# Nanobody mutations against a Fulvivirga DUF2383 domain-containing protein

Target, a DUF2383 domain-containing protein from Fulvivirga: MNNKKTKIKQLIKKLKMAEEIYKRASIKVHDRPMTEYFAALANKKNGFIDTLVANSQLGQENVSIGVKDRFRVEMEKIGIEVNSILIRLNEFELMDFCIKREEELVSMYQNVLNEYDDQDFVEKMILDQLVYSKDILIRLNEKKDTYEYKY

Starting nanobody, numbered sequentially along the chain: QVQLVESGGGLVQTGGSLRLSCAASGRVLILFAMGWFRQAPGKEREFVSSIYWYKRKTFYANSVKGRFTISRDNAKNTVYLQMNSLKAEDTAVYYCAAANTPTEDYDRPEKYNYWGQGTQVTVSS

This is the structural model for those sequences.
Amino acid sequence: MNNKKTKIKQLIKKLKMAEEIYKRASIKVHDRPMTEYFAALANKKNGFIDTLVANSQLGQENVSIGVKDRFRVEMEKIGIEVNSILIRLNEFELMDFCIKREEELVSMYQNVLNEYDDQDFVEKMILDQLVYSKDILIRLNEKKDTYEYKY
Amino acid sequence: QVQLVESGGGLVQTGGSLRLSCAASGRVLILFAMGWFRQAPGKEREFVSSIYWYKRKTFYANSVKGRFTISRDNAKNTVYLQMNSLKAEDTAVYYCAAANTPTEDYDRPEKYNYWGQGTQVTVSS
Repeated sequence: MNNKKTKIKQLIKKLKMAEEIYKRASIKVHDRPMTEYFAALANKKNGFIDTLVANSQLGQENVSIGVKDRFRVEMEKIGIEVNSILIRLNEFELMDFCIKREEELVSMYQNVLNEYDDQDFVEKMILDQLVYSKDILIRLNEKKDTYEYKY
Repeated sequence: QVQLVESGGGLVQTGGSLRLSCAASGRVLILFAMGWFRQAPGKEREFVSSIYWYKRKTFYANSVKGRFTISRDNAKNTVYLQMNSLKAEDTAVYYCAAANTPTEDYDRPEKYNYWGQGTQVTVSS
């Protein structure tokens, strides 16, 4: 197994974590525009996962029911872990948590990009997702400043 | 918004060395590349060297390969240009530049969105 597949799988796990975080955040916040924004982010991260699976040859390893069950269990564990963390946070702490997790995702994207040559269409997909992650960080930091103002 | 500040220019004799620094501040998270261009009087601004921020990759103009080295310090958001074996034809104003989009056109000045004020490098015999 080459280093690309390993790093893509790690990226998918981080993206799944981000999806679950934004799903929970959309339920937890009281501001309707933020609810809608977090829900849209969760949907976008799910789409990013689907795009990577479809285009990184991981989808061609659509194998026995045992492998599918391991993915499902791992995904459920991520959801449980995320929920246990977020239930303790107020809205300001939630914003910090989302920002830190998105920063980790940015670092993971950059780590994956070092495995690809220029002109690779998978690299272009990953780079487009990185651009989106950087935009998320900008918007979340702006919104966090608004929450501090309210207090 | 990104601000770039160069330092390290000066007067040096042929064969000498200088190290240029470029510190980036502001919304540095948006940056995908930083680099150096230079302009001698009466000439167009020309590419010297660049470094990507989203992966480990550097580029050099043919005229400076083997003599100049670009590097970065992520903690300080700073890019360095170590210039060795300087020649009279290296005399120019050196500009730091940064791009907020990922592009393979690393040597095209129009692909860079932010520019410093420039620092003079003069190589005399």

All structures and binding outcomes described here are computed predictions, not measurements.

## 1. R27N + I30Y + P102Y

With R27N + I30Y + P102Y, predicted affinity is lower than for the starting nanobody, which remains the working design. In the original CDR1, Arg27 forms a salt bridge with target Glu142 and Ile30 packs against target Ile138, while Pro102 in CDR3 rests on target Leu127 and Val131. The variant cannot be placed reliably, so lost charge and added bulk are only possible causes.

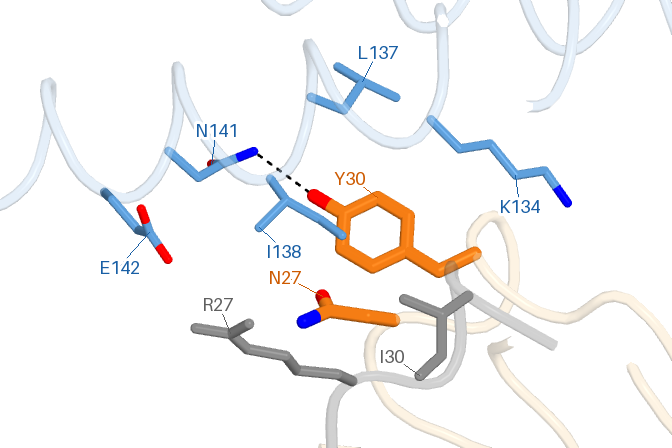
I30Y and R27N near target Ile138 and Glu142, with old side chains gray, new ones orange and target residues blue. Each close-up shows one of several predicted models, with close polar atoms joined by dashes; some don't hold up in repeat predictions, and the text doesn't count them.

## 2. L29E + Y54F + P102T + E104S

L29E + Y54F + P102T + E104S underperforms badly in silico and is dropped. The mutations replace residues that contact the target from every CDR: Leu29 against Leu137, Tyr54 and Pro102 against Leu127, and Glu104 hydrogen-bonded to Gln119. Polar side chains at 29 and 102 may suit those leucines poorly, but no dependable pose supports that inference.

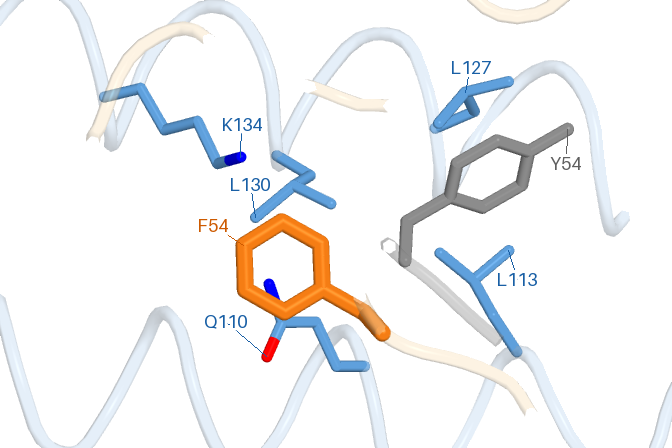
Y54F overlaid on the earlier pose, near target Gln110, Leu113 and Leu127.

## 3. L29F + Y54F + K57S + P102Y

L29F + Y54F + K57S + P102Y is predicted to destabilize the complex greatly and is not kept. Serine cannot reproduce the salt bridge from CDR2 Lys57 to Asp118, in a target loop, and the other mutations alter existing packing. The binding geometry is uncertain, and the effects cannot be separated.

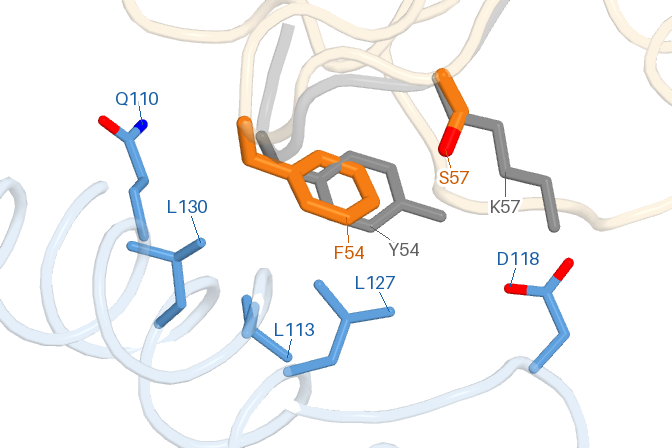
Y54F and K57S overlaid on the earlier pose, near target Asp118 and Leu127.

## 4. K55L + R56Y

Predicted affinity decreases sharply with K55L + R56Y, leaving the working design unchanged. In CDR2, Lys55 pairs with target Asp118 and Glu123 and hydrogen-bonds to the backbone of target Tyr116; Arg56 makes a backbone hydrogen bond with target Asn114. No clear pose emerges, but removing positive charge beside an acidic patch is a plausible cost.

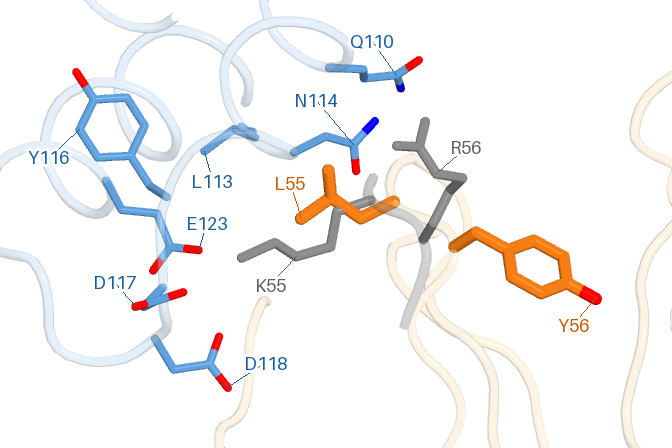
K55L and R56Y overlaid on the earlier pose, near target Asn114, Asp118 and Glu123.

## 5. W53T

W53T outperforms the starting nanobody in silico and becomes the working design. Trp53 in CDR2 only grazes target Gln110, and threonine makes similarly faint contact with Gln110 and Lys134. The binder's neighboring Tyr54, however, gains packing against Gln110, suggesting that removing the bulky ring lets the loop settle against the target.

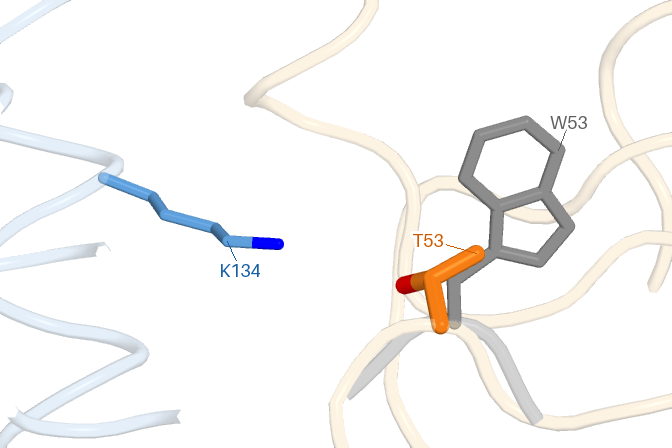
W53T near target Lys134.

## 6. F32W + K57R

F32W + K57R is predicted to stabilize the complex and is carried forward. In CDR1, Trp32 covers the same target residues as phenylalanine: Leu127, Leu130, Val131 and Lys134. Arg57 merely brushes target Asp118, where lysine formed a salt bridge. Elsewhere, binder Arg27 gains a salt bridge to target Asp145, while Arg56 loses target Asn114 and Pro102 loses target Leu127. These mixed changes do not clearly explain the gain.

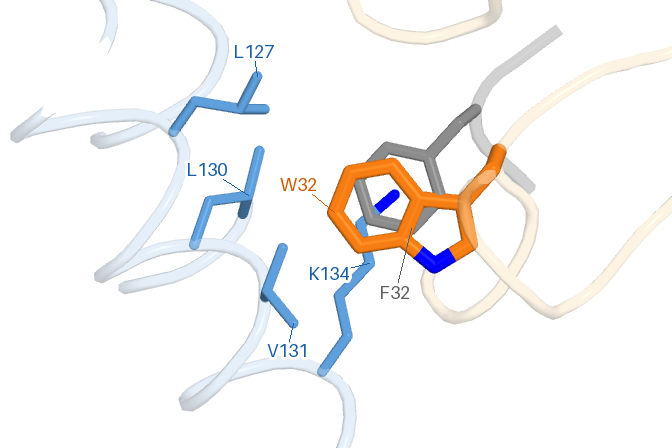
F32W against target Leu127, Leu130, Val131 and Lys134.

## 7. I30E + Y52I + Y54I + P102W

Predicted affinity increases with I30E + Y52I + Y54I + P102W, giving a new working design. Glu30 keeps the packing on target Ile138, extends it to Leu137 and hydrogen-bonds to Asn141. Trp102 lies against target Leu127 and Val131, where proline only skimmed Val131, and binder Asn100 also reaches Ile138. Ile54 retains target Gln110 but gives up Leu113 and Leu127; position 52 in CDR2 has no persistent contact either way. Better coverage of the hydrophobic helical surface may outweigh the losses, though no mutation is isolated.

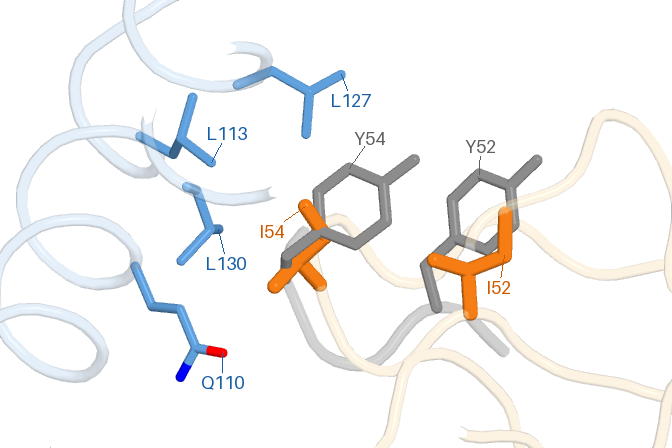
Y54I and Y52I, with target Gln110, Leu113, Leu127 and Leu130.

## 8. L29K

L29K underperforms the working design in silico, so leucine stays. Leu29 now packs against target Glu103 and Val106. Lysine trades that packing for a hydrogen bond to target Ser107, preserving the backbone hydrogen bond with Lys134. The new polar contact apparently does not repay the lost nonpolar fit.

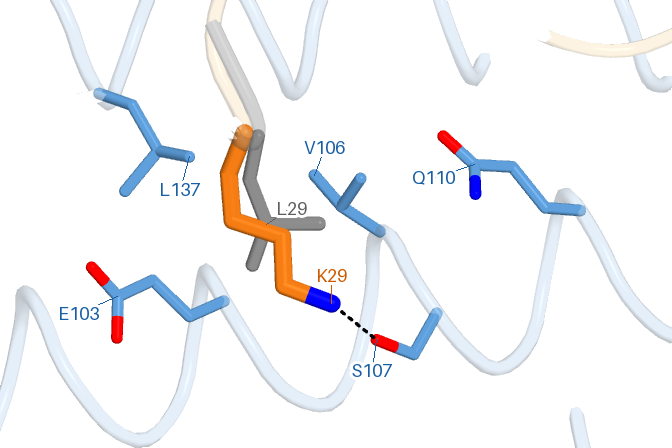
L29K near target Glu103, Val106 and Ser107.

## 9. W32F + T53L + K55R

Predicted affinity is higher with W32F + T53L + K55R, and all three enter the working design. The restored Phe32 contacts target Val131 and Lys134 but leaves Leu127 and Leu130. Binder Ile54 takes up those leucines and exchanges its packing on target Gln110 for a backbone hydrogen bond. Arg55 keeps the salt bridge to target Glu123 and adds packing on Leu127, while losing Leu113, Tyr116 and Asp118. Leu53 has no lasting contact. The benefit may come from CDR2 reseating as a whole.

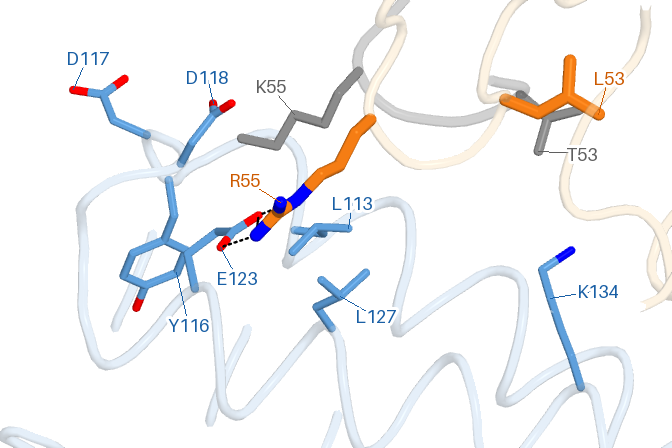
K55R and T53L, with target Asp118, Glu123, Leu127 and Lys134.

## 10. E30Q + L31Y + F32M

E30Q + L31Y + F32M causes a large decrease in predicted affinity and is discarded. This CDR1 stretch lies along a target helix, with Glu30 at Leu137, Ile138 and Asn141, the Leu31 backbone bonded to Lys134, and Phe32 against Val131 and Lys134. Changing it all at once may spoil the fit, but the variant's placement is too uncertain to show how.

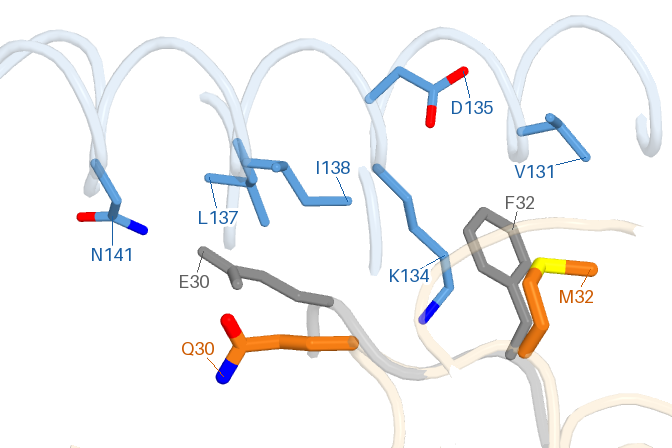
E30Q and F32M overlaid on the earlier pose, near target Val131, Lys134, Ile138 and Asn141.

## 11. I54W

I54W is predicted to destabilize the complex substantially, and isoleucine is retained. Tryptophan packs against target Gln110, Leu113 and Leu127 but loses Leu130 and the backbone hydrogen bond with Gln110. Binder Leu29 also loses target Val106, and Arg55 loses Leu127. The larger ring probably displaces the surrounding interface.

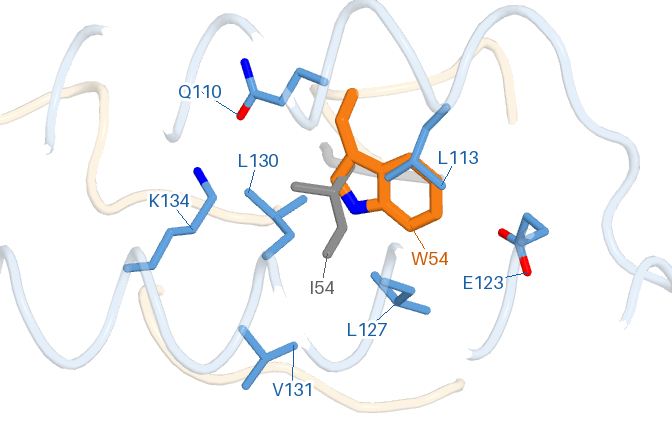
I54W among target Gln110, Leu113, Leu127 and Leu130.

## 12. R27S

With R27S, predicted affinity is much lower, so Arg27 stays. Arginine packs along target Asn141 and forms a salt bridge with Asp145, whereas serine scarcely reaches Asn141. Binder Arg55 loses target Leu127 as well. This single mutation suggests that a long, positive side chain anchors this end of the interface.

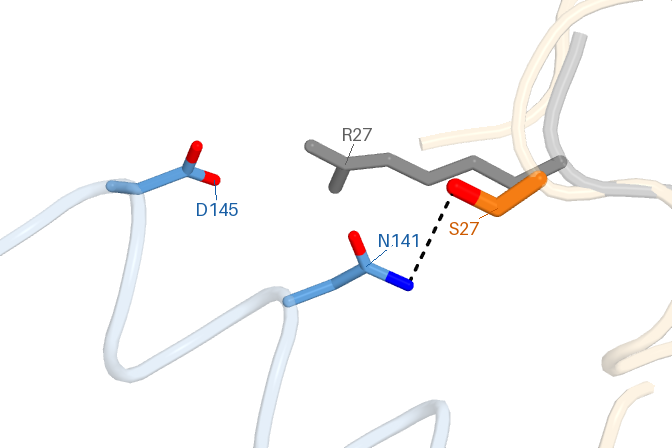
R27S near target Asn141 and Asp145.

## 13. R27A + E30S + F32W + R57I

R27A + E30S + F32W + R57I strongly underperforms in silico and is set aside. It removes the charges that pair Arg27 with target Asp145 and, in the working design, Arg57 with target Asp118. It also shortens residue 30 beside target Ile138. Trp32 was accommodated earlier, making these losses the likelier causes, although the pose is unreliable.

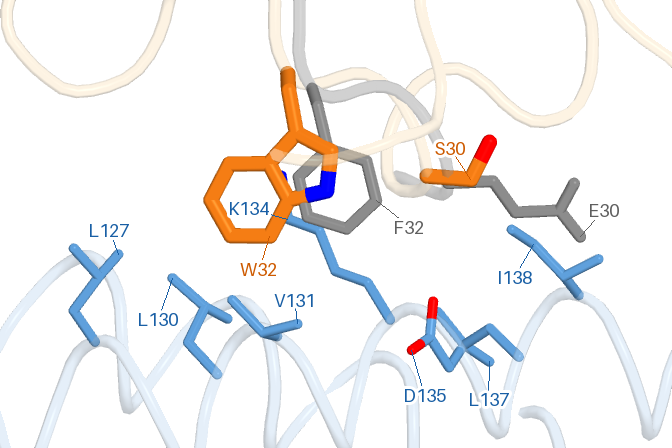
F32W and E30S near target Val131, Lys134, Leu137 and Ile138.

## 14. R27K + L29W + I54R + R57Q

Predicted affinity decreases steeply with R27K + L29W + I54R + R57Q, which is not adopted. Lys27 preserves a positive charge, but Gln57 cannot form the salt bridge to target Asp118. Arg54 introduces charge where isoleucine meets target Leu127 and Leu130, and Trp29 adds bulk at the Val106 contact. Without a trustworthy pose, none can be singled out.

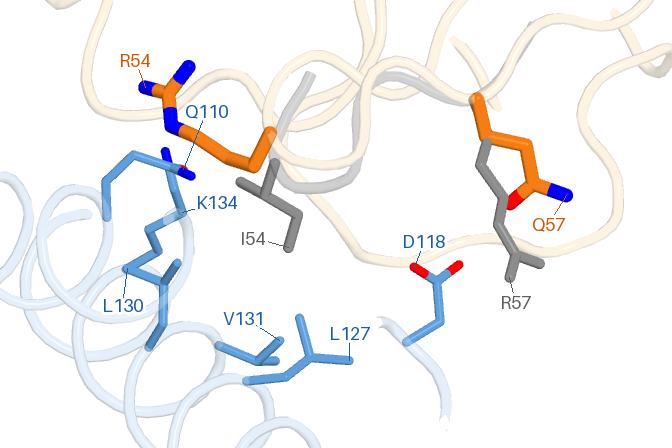
I54R and R57Q overlaid on the earlier pose, near target Asp118, Leu127 and Leu130.

## 15. L29Y + E30F + L31Q

L29Y + E30F + L31Q is predicted to destabilize the complex severely, and the working design stands. Phenylalanine cannot replace the side-chain hydrogen bond from Glu30 to target Asn141. Rings at 29 and 30 could also disturb the backbone bonds from binder residues 29 and 31 to target Lys134, though the variant's position is unresolved.

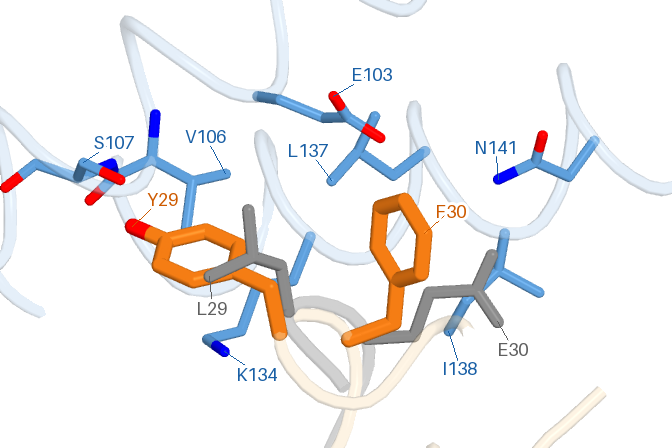
L29Y and E30F overlaid on the earlier pose, near target Val106, Lys134, Ile138 and Asn141.

## 16. L29N + R55E + W102R

Predicted affinity is far lower with L29N + R55E + W102R, and the variant is rejected. Asn29 keeps target Val106 and Lys134 but loses Glu103. Glu55 still contacts target Leu127 but forfeits the Glu123 salt bridge, and Arg102 retains only target Val131. The Ile54 bond to target Gln110 and the Arg57 bridge to target Asp118 disappear, while binder Arg56 gains a hydrogen bond to target Asn114. Charge reversal near the acidic patch and reduced packing probably both contribute.

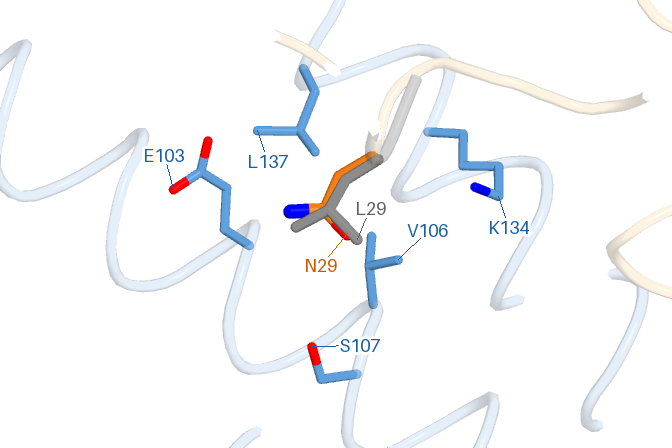
L29N near target Glu103, Val106 and Lys134.

## Final design and target preferences

The best design comes from step 9 and carries I30E + Y52I + W53L + Y54I + K55R + K57R + P102W. It far outperforms the starting nanobody in silico, with a confidently modelled interface.

Final sequence: QVQLVESGGGLVQTGGSLRLSCAASGRVLELFAMGWFRQAPGKEREFVSSIILIRRRTFYANSVKGRFTISRDNAKNTVYLQMNSLKAEDTAVYYCAAANTWTEDYDRPEKYNYWGQGTQVTVSS

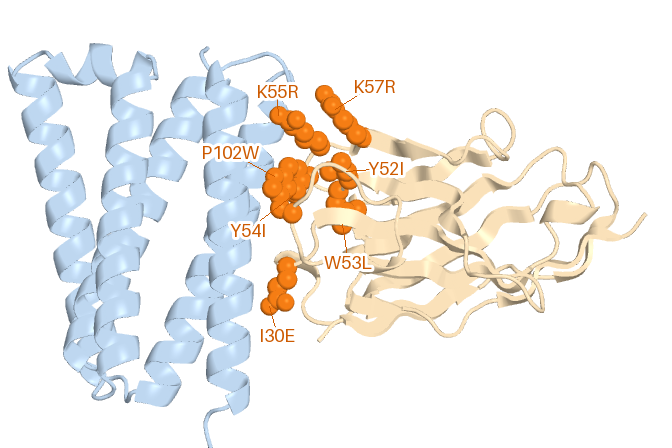
The final complex, with the target pale blue, the binder pale orange and side chains that differ from the start as orange spheres.

The predictions favor hydrophobic packing on the target's helices, flanked by positive charges. Binder Ile54, Phe32 and Trp102 cover target Leu127, Leu130 and Val131, while Leu29 meets Glu103 and Val106. Binder Arg27 pairs with target Asp145 on one side, and Arg55 and Arg57 with Glu123 and Asp118 on the other. Glu30 combines packing on target Leu137 and Ile138 with a hydrogen bond to Asn141, and the backbone at 29 and 31 holds target Lys134.

Single mutations give the clearest guidance: the predictions disfavor serine at 27, lysine at 29 and tryptophan at 53 or 54. More tentatively, the combined mutations argue against removing positive charge at 55 or 57 and against replacing several CDR1 contact residues at once.